The surface this nanobody covers on its target, a DUF3142 domain-containing protein from a Terriglobia bacterium, is mostly loop, with a few strand residues. It is rich in proline and leucine, interspersed with aromatic side chains and arginines. All the structures and binding effects here are computed, and none has been measured.

Target sequence: MKSLSAVAVLAAVVLLWPRPADPLPGFPRVFLWAWERPENLEFIDPHSTGVAFLARTVFLRNGAVSVRPRLQPLRYPPGAVLMSVVRVEPDRSAMPPVGEASAAIAEAANIPGVRALQVDFDATLSQRAFYREVLTSLRERMPATMPLSITALASWCEGDRWITGLPVSEAVPMLFRIGPGERPARQFQPRLCRASAGVSTDEPLREPPSAPRLYIFNPHSWTRAEFQAAIREVHRWH

Starting nanobody: QVQLQESGGGLVQAGGSLRLSCAASGNSSSLDLVGWYRQAPGKEREFVAAILLDGEKYYADSVKGRFTISRDNAKNTVYLQMNSLKPEDTAVYYCASGFGQYWGQGTQVTVSS

The predicted pose of the binder on its target:
Amino acid sequence: MKSLSAVAVLAAVVLLWPRPADPLPGFPRVFLWAWERPENLEFIDPHSTGVAFLARTVFLRNGAVSVRPRLQPLRYPPGAVLMSVVRVEPDRSAMPPVGEASAAIAEAANIPGVRALQVDFDATLSQRAFYREVLTSLRERMPATMPLSITALASWCEGDRWITGLPVSEAVPMLFRIGPGERPARQFQPRLCRASAGVSTDEPLREPPSAPRLYIFNPHSWTRAEFQAAIREVHRWH
Amino acid sequence: QVQLQESGGGLVQAGGSLRLSCAASGNSSSLDLVGWYRQAPGKEREFVAAILLDGEKYYADSVKGRFTISRDNAKNTVYLQMNSLKPEDTAVYYCASGFGQYWGQGTQVTVSS
């Protein structure tokens, strides 16, 4: 008789199934989002926690591109891994030229000390073709070795999956502010969506996220106590 | 690395004026956006004014019409002209590249009533 049952062989195969390579090798497994407010993050451990900071907002209005730089102060300890975040805010008008939009976004990759770029653009159905072209152009403008991350609506990682094949290192499904009656999947199908997840301190999850990297939003300026509480929760999940 | 040095602080009577300077040295590629920030005792550091390389300027509402930011790109120096000073303007003023990748040491401004 074989020493392994069919159940044991299947369990071993599943456990040995290749996991996606880490799209952000060597980066911290926790990032704090530093949004459009004053932030003093000098209390983080820069070896285990990174900073994903809003660097600029790119407005797509009346077929034109304009930019608002981050003005809110940001402090962080020496050696912290920095990811610049660009929020894209369209209006209802026709989209501007792809090259102008991607150039405005790409400037946040040139901020000294930044090691990755993240785009936050909640593109509507009619804007997805434009967003794909922007990301394609942006990837060509950025250093080839610099990771390109995007935030993603949870629905992009579940039913509609339009993000498949985007030239990005990861898509980060936002597991907060989800509409009524919607529940995030335990594991998203697109590989881009499986390495990282976004959570918020003010919206506890019913179930721990499965992604090995977390981006943590706080709806106001971070305090040491809030950071410590968030890190304890993360350690409880992993 | 960029180093930023503020100067021009001091003690001044309410209604008076001061001119702060922020001189940059080192790798000046980070001087696209330069800002002035301030921190009063017991308060969070707050935005005052900023200027882009192309000359676009930003001001906090509390200082609009009283403070003027300018830059001399040949000297790698940014200035803050502070007029009609009020006791509420008392703080340590910091120059920063961008929003705080590099900070100066700060210069004290004290406005007496």

Numbering is sequential along each chain, with no antibody scheme. The starting nanobody is the current lead until a mutant beats it.

The first mutant has asparagine in place of Gln101, in CDR3, and is predicted to bind far worse. Glutamine hydrogen-bonds to the backbone of target Pro112, whereas the mutant cannot be placed reliably on the target. Asparagine has the same amide on a shorter side chain, so it may fail to reach.

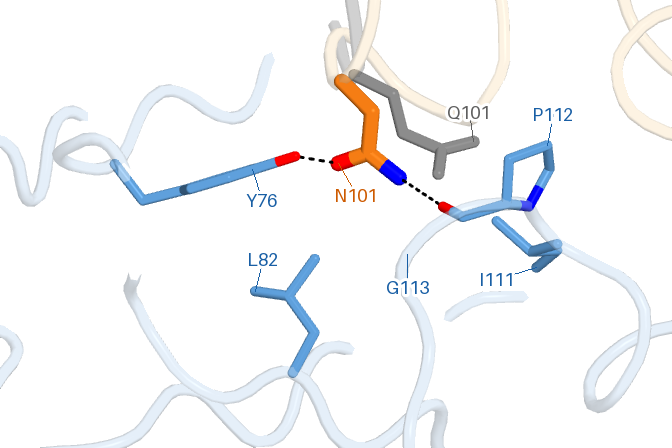
Asparagine (orange, new) in place of binder Gln101 (gray, old), with target residues including Tyr76, Ile111 and Pro112 in blue. The close-ups each come from a single predicted structure, whose polar contacts are dashed; the discussion ignores those that don't recur across predictions.

With isoleucine in place of Leu33, in CDR1, the predicted effect is strongly negative. Leucine rests against target Pro69, and no convincing complex emerges after the mutation. The side chains are isomers, so shape is the likely issue: isoleucine branches closer to the backbone and may fit the proline ring poorly.

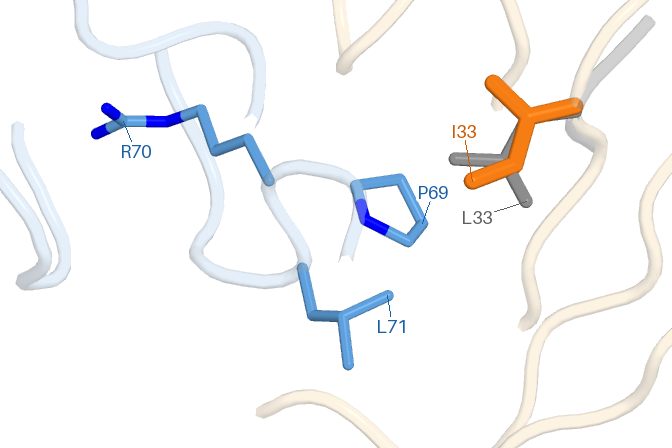
Isoleucine in place of binder Leu33, with target Pro69, Arg70 and Leu71.

Arginine in place of Tyr58, in CDR2, is far inferior by the score. The tyrosine lies against target Pro69 and Leu71, while the mutant's binding mode is uncertain. A flexible, charged side chain is probably a poor substitute for a ring on this nonpolar patch.

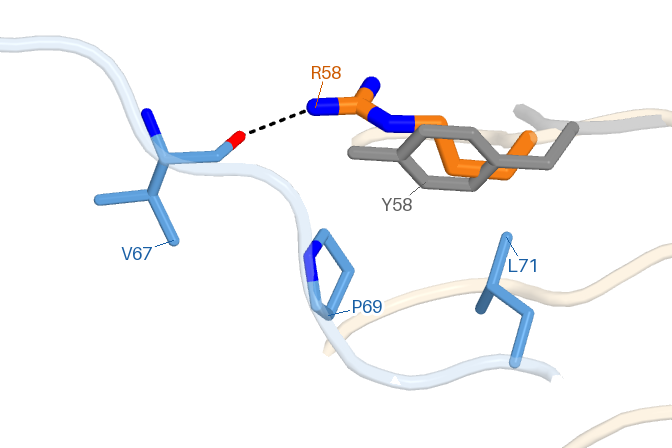
Arginine in place of binder Tyr58, with target Val67, Pro69 and Leu71.

Tryptophan in place of Phe99, in CDR3, leaves predicted binding about the same. Both rings contact target Phe53, Arg70 and Leu74, and both residues form a backbone-to-backbone hydrogen bond with Leu74. Tryptophan also reaches target Tyr76. The site seems to accept a larger aromatic without rewarding it, and the current lead keeps phenylalanine.

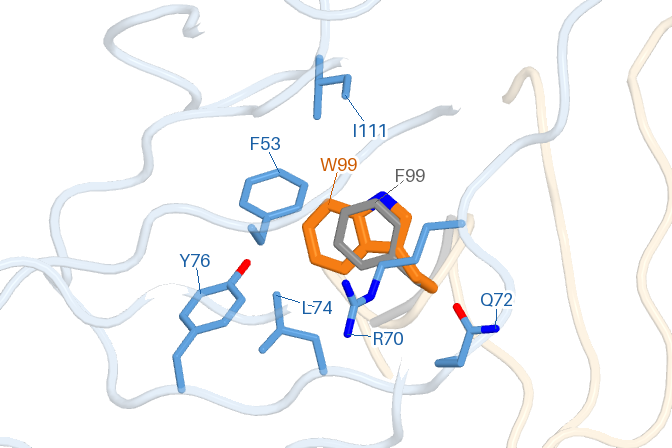
Tryptophan in place of binder Phe99, with target Phe53, Arg70, Leu74 and Tyr76.

Glycine in place of Ser30, in CDR1, is roughly neutral by the score. Serine touches target Pro112 and glycine makes no lasting contact, which suggests that this touch is worth little. Serine stays.

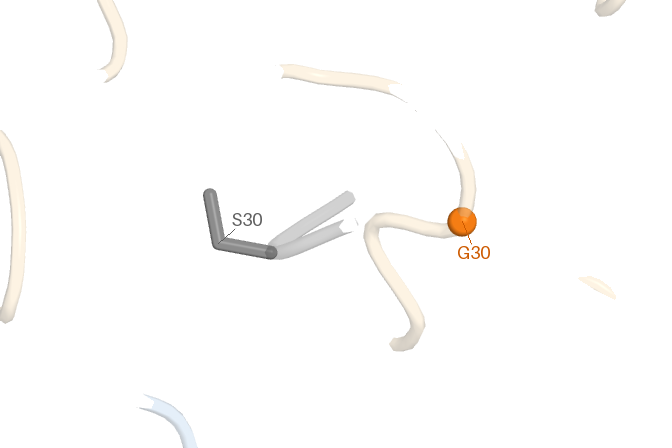
Glycine in place of binder Ser30, with the old binder overlaid on the new pose and no target residue near enough to draw.

A mutant with glutamate in place of Tyr58 is predicted to bind much worse. It gives up the ring that covers target Pro69 and Leu71, and yields no trustworthy pose. Since either charge fares badly here, lost nonpolar packing is a likelier cause than the sign of the charge.

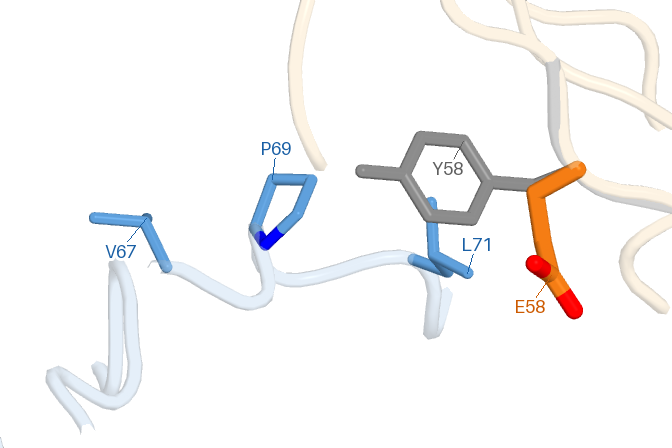
Glutamate in place of binder Tyr58, overlaid on the earlier design's pose, with target Val67, Pro69 and Leu71.

For valine in place of Gln101, the predicted effect is positive. The hydrogen bond to target Pro112 gives way to packing against that proline, and the valine backbone hydrogen-bonds to target Tyr76. Its neighbours adjust too: binder Tyr102 now meets Pro112, while binder Phe99 loses its packing and hydrogen bond with target Leu74 but gains contact with Ala55 and a backbone hydrogen bond to Tyr76. A compact nonpolar side chain, unlike the polar asparagine, may help CDR3 settle into a better arrangement. This mutant becomes the current lead.

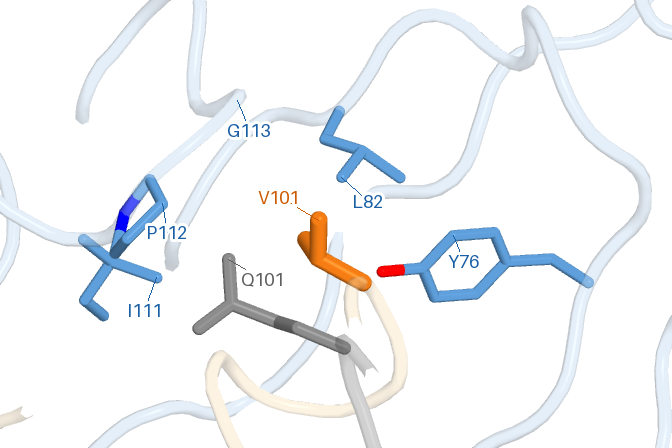
Valine in place of binder Gln101, with target Tyr76, Leu82, Ile111 and Pro112.

On that background, isoleucine in place of Phe99 is far inferior by the score. In the current lead, the phenylalanine sits among target Phe53, Ala55, Arg70 and Ile111, with its backbone hydrogen-bonded to Tyr76. Isoleucine retains only the Phe53 and Arg70 contacts. Given the earlier tolerance of tryptophan, the site appears to need a broad ring as well as hydrophobicity.

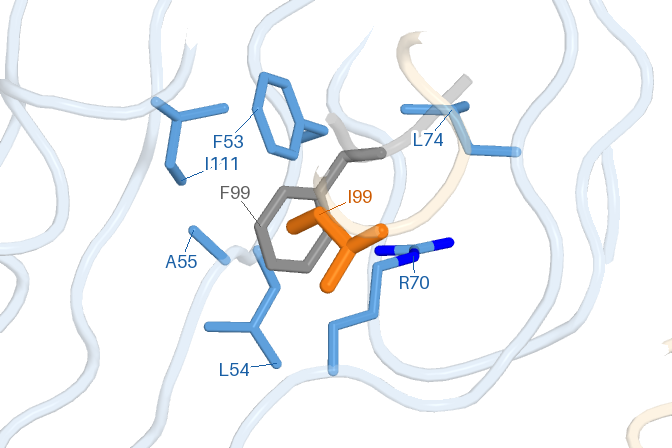
Isoleucine in place of binder Phe99, with target Phe53, Ala55, Arg70 and Ile111.

Tyrosine in place of Asp32, in CDR1, has a large negative predicted effect. Aspartate only grazes target Arg56, and the mutant has no well-defined position on the target. Added bulk or the loss of a weak charge attraction could matter, but so slight a contact does not explain the drop.

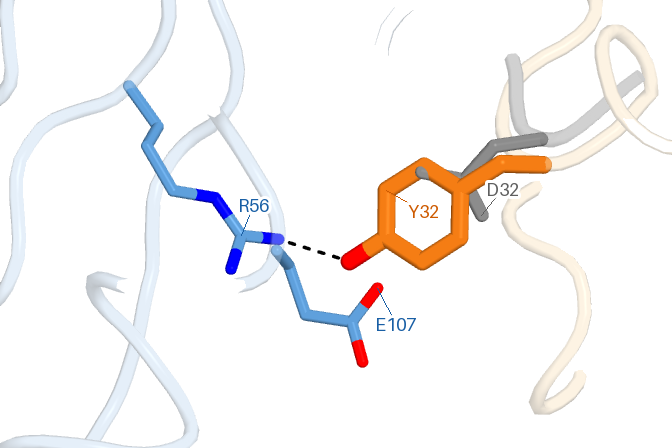
Tyrosine in place of binder Asp32, with target Arg56 and Glu107.

With glutamate in place of Gly100, in CDR3, the nanobody is predicted to bind far worse. Glycine just brushes target Leu74 and Tyr76, and the mutant gives no dependable complex. There may be little room for a side chain, or the loop may need a backbone conformation that glycine adopts easily.

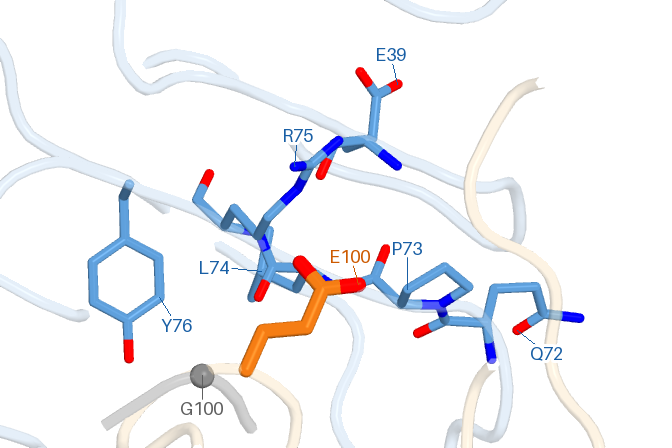
Glutamate in place of binder Gly100, overlaid on the earlier design's pose, with the target stretch from Gln72 to Tyr76.

Arginine in place of Leu53, in CDR2, is superior by the score. Neither residue makes steady contact with the target, so the contacts do not explain the gain. Arginine generally suits solvent better than leucine does, though whether that matters here is a guess. The current lead now carries both Arg53 and Val101.

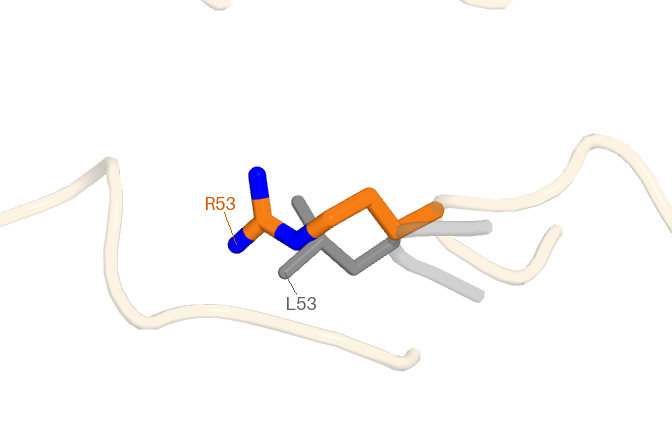
Arginine in place of binder Leu53, with no target residue near enough to draw.

The predicted effect of lysine in place of Gly98, in CDR3, is strongly negative. Glycine sits just within reach of target Tyr76, Ile111 and Pro112, and with lysine the docking becomes uncertain. A long, charged side chain could crowd this largely nonpolar spot or distort the loop beside binder Phe99.

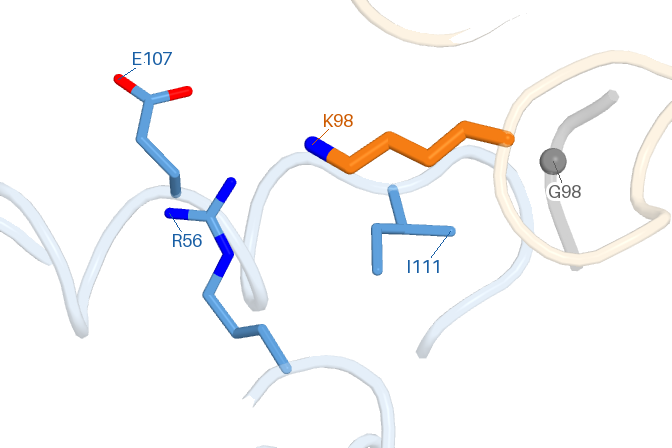
Lysine in place of binder Gly98, with target Arg56, Glu107 and Ile111.

Threonine in place of Val101 gives a mutant predicted to bind worse. The backbone hydrogen bond from this position to target Tyr76 survives, but binder Phe99 loses its own bond to Tyr76 and its contacts with Ala55 and Ile111, returning to its earlier interactions with target Leu74. Binder Trp103 gains contact with target Pro73. Threonine resembles valine with a hydroxyl replacing a methyl, so nonpolar character probably helps hold the preferred CDR3 arrangement. Valine stays.

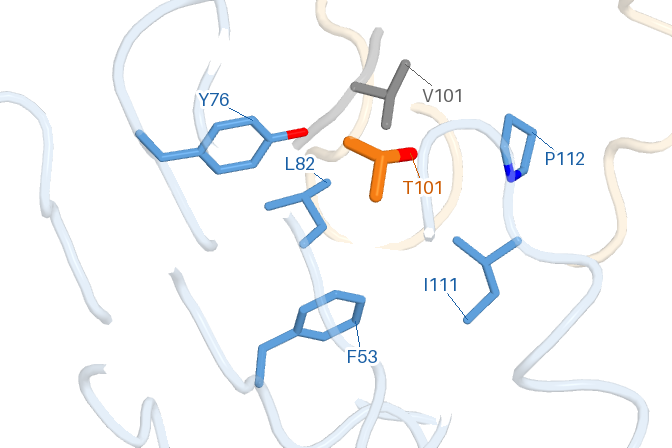
Threonine in place of binder Val101, with target Tyr76, Leu82, Ile111 and Pro112.

Leucine in place of Gly100 is far inferior to the current lead by the score. Where glycine skims target Leu74 and Tyr76, leucine presses against Pro73, and binder Ser30 and Tyr37 gain packing with target Pro112 and Leu71, respectively. However, binder Phe99 loses target Phe53, Arg70 and the hydrogen bond to Tyr76. The new contacts apparently cannot repay unseating that ring. Together with the glutamate result, this suggests that the position resists bulk, whether charged or nonpolar.

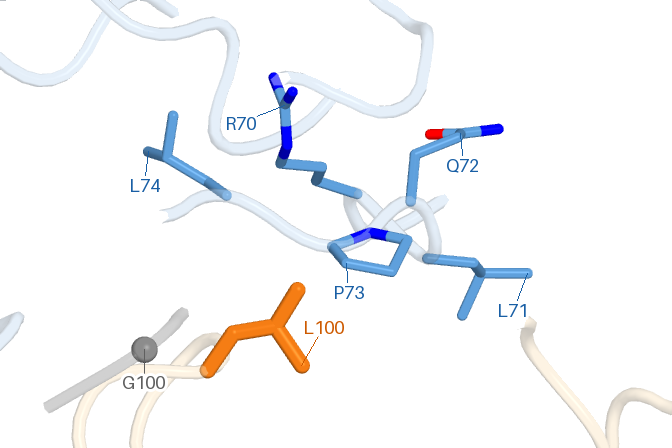
Leucine in place of binder Gly100, with the old binder overlaid on the new pose and the target stretch from Arg70 to Leu74.

The best design overall has arginine in place of Leu53 and valine in place of Gln101. It is predicted to bind far better than the starting nanobody, and its interface is modelled with confidence.

Final sequence: QVQLQESGGGLVQAGGSLRLSCAASGNSSSLDLVGWYRQAPGKEREFVAAILRDGEKYYADSVKGRFTISRDNAKNTVYLQMNSLKPEDTAVYYCASGFGVYWGQGTQVTVSS

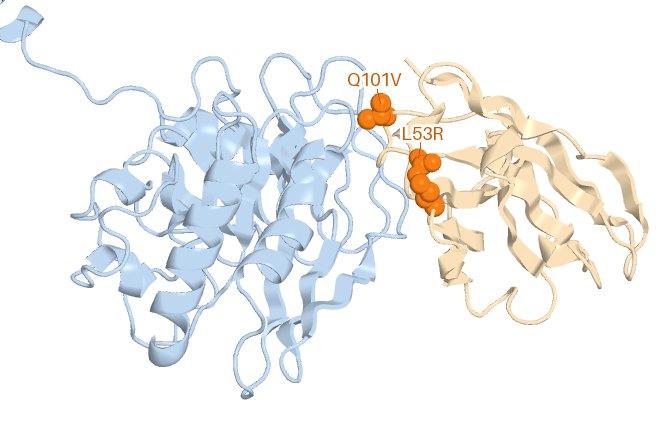
The whole final complex, with the target pale blue, the binder pale orange and the side chains that differ from the start as orange spheres.

For this target, the predictions favor an aromatic ring at binder position 99, seated against target Phe53, Ala55, Arg70 and Ile111 and flanked by glycines at 98 and 100. They prefer compact, nonpolar valine at 101, with the backbones of 99 and 101 hydrogen-bonded to target Tyr76. Leucine at 33 and tyrosine at 58 are favored for covering the patch around target Pro69. Arginine at binder position 53 and aspartate at 32 are also preferred, for unclear reasons. The binder's framework residues Tyr37, Arg45, Phe47 and Trp103 together cover target Leu71, Pro73 and Arg75, although no mutation tests them. The changes to avoid, by these predictions, are bulk at 98 or 100, charge at 58, isoleucine at 33 or 99, tyrosine at 32 and short polar side chains at 101.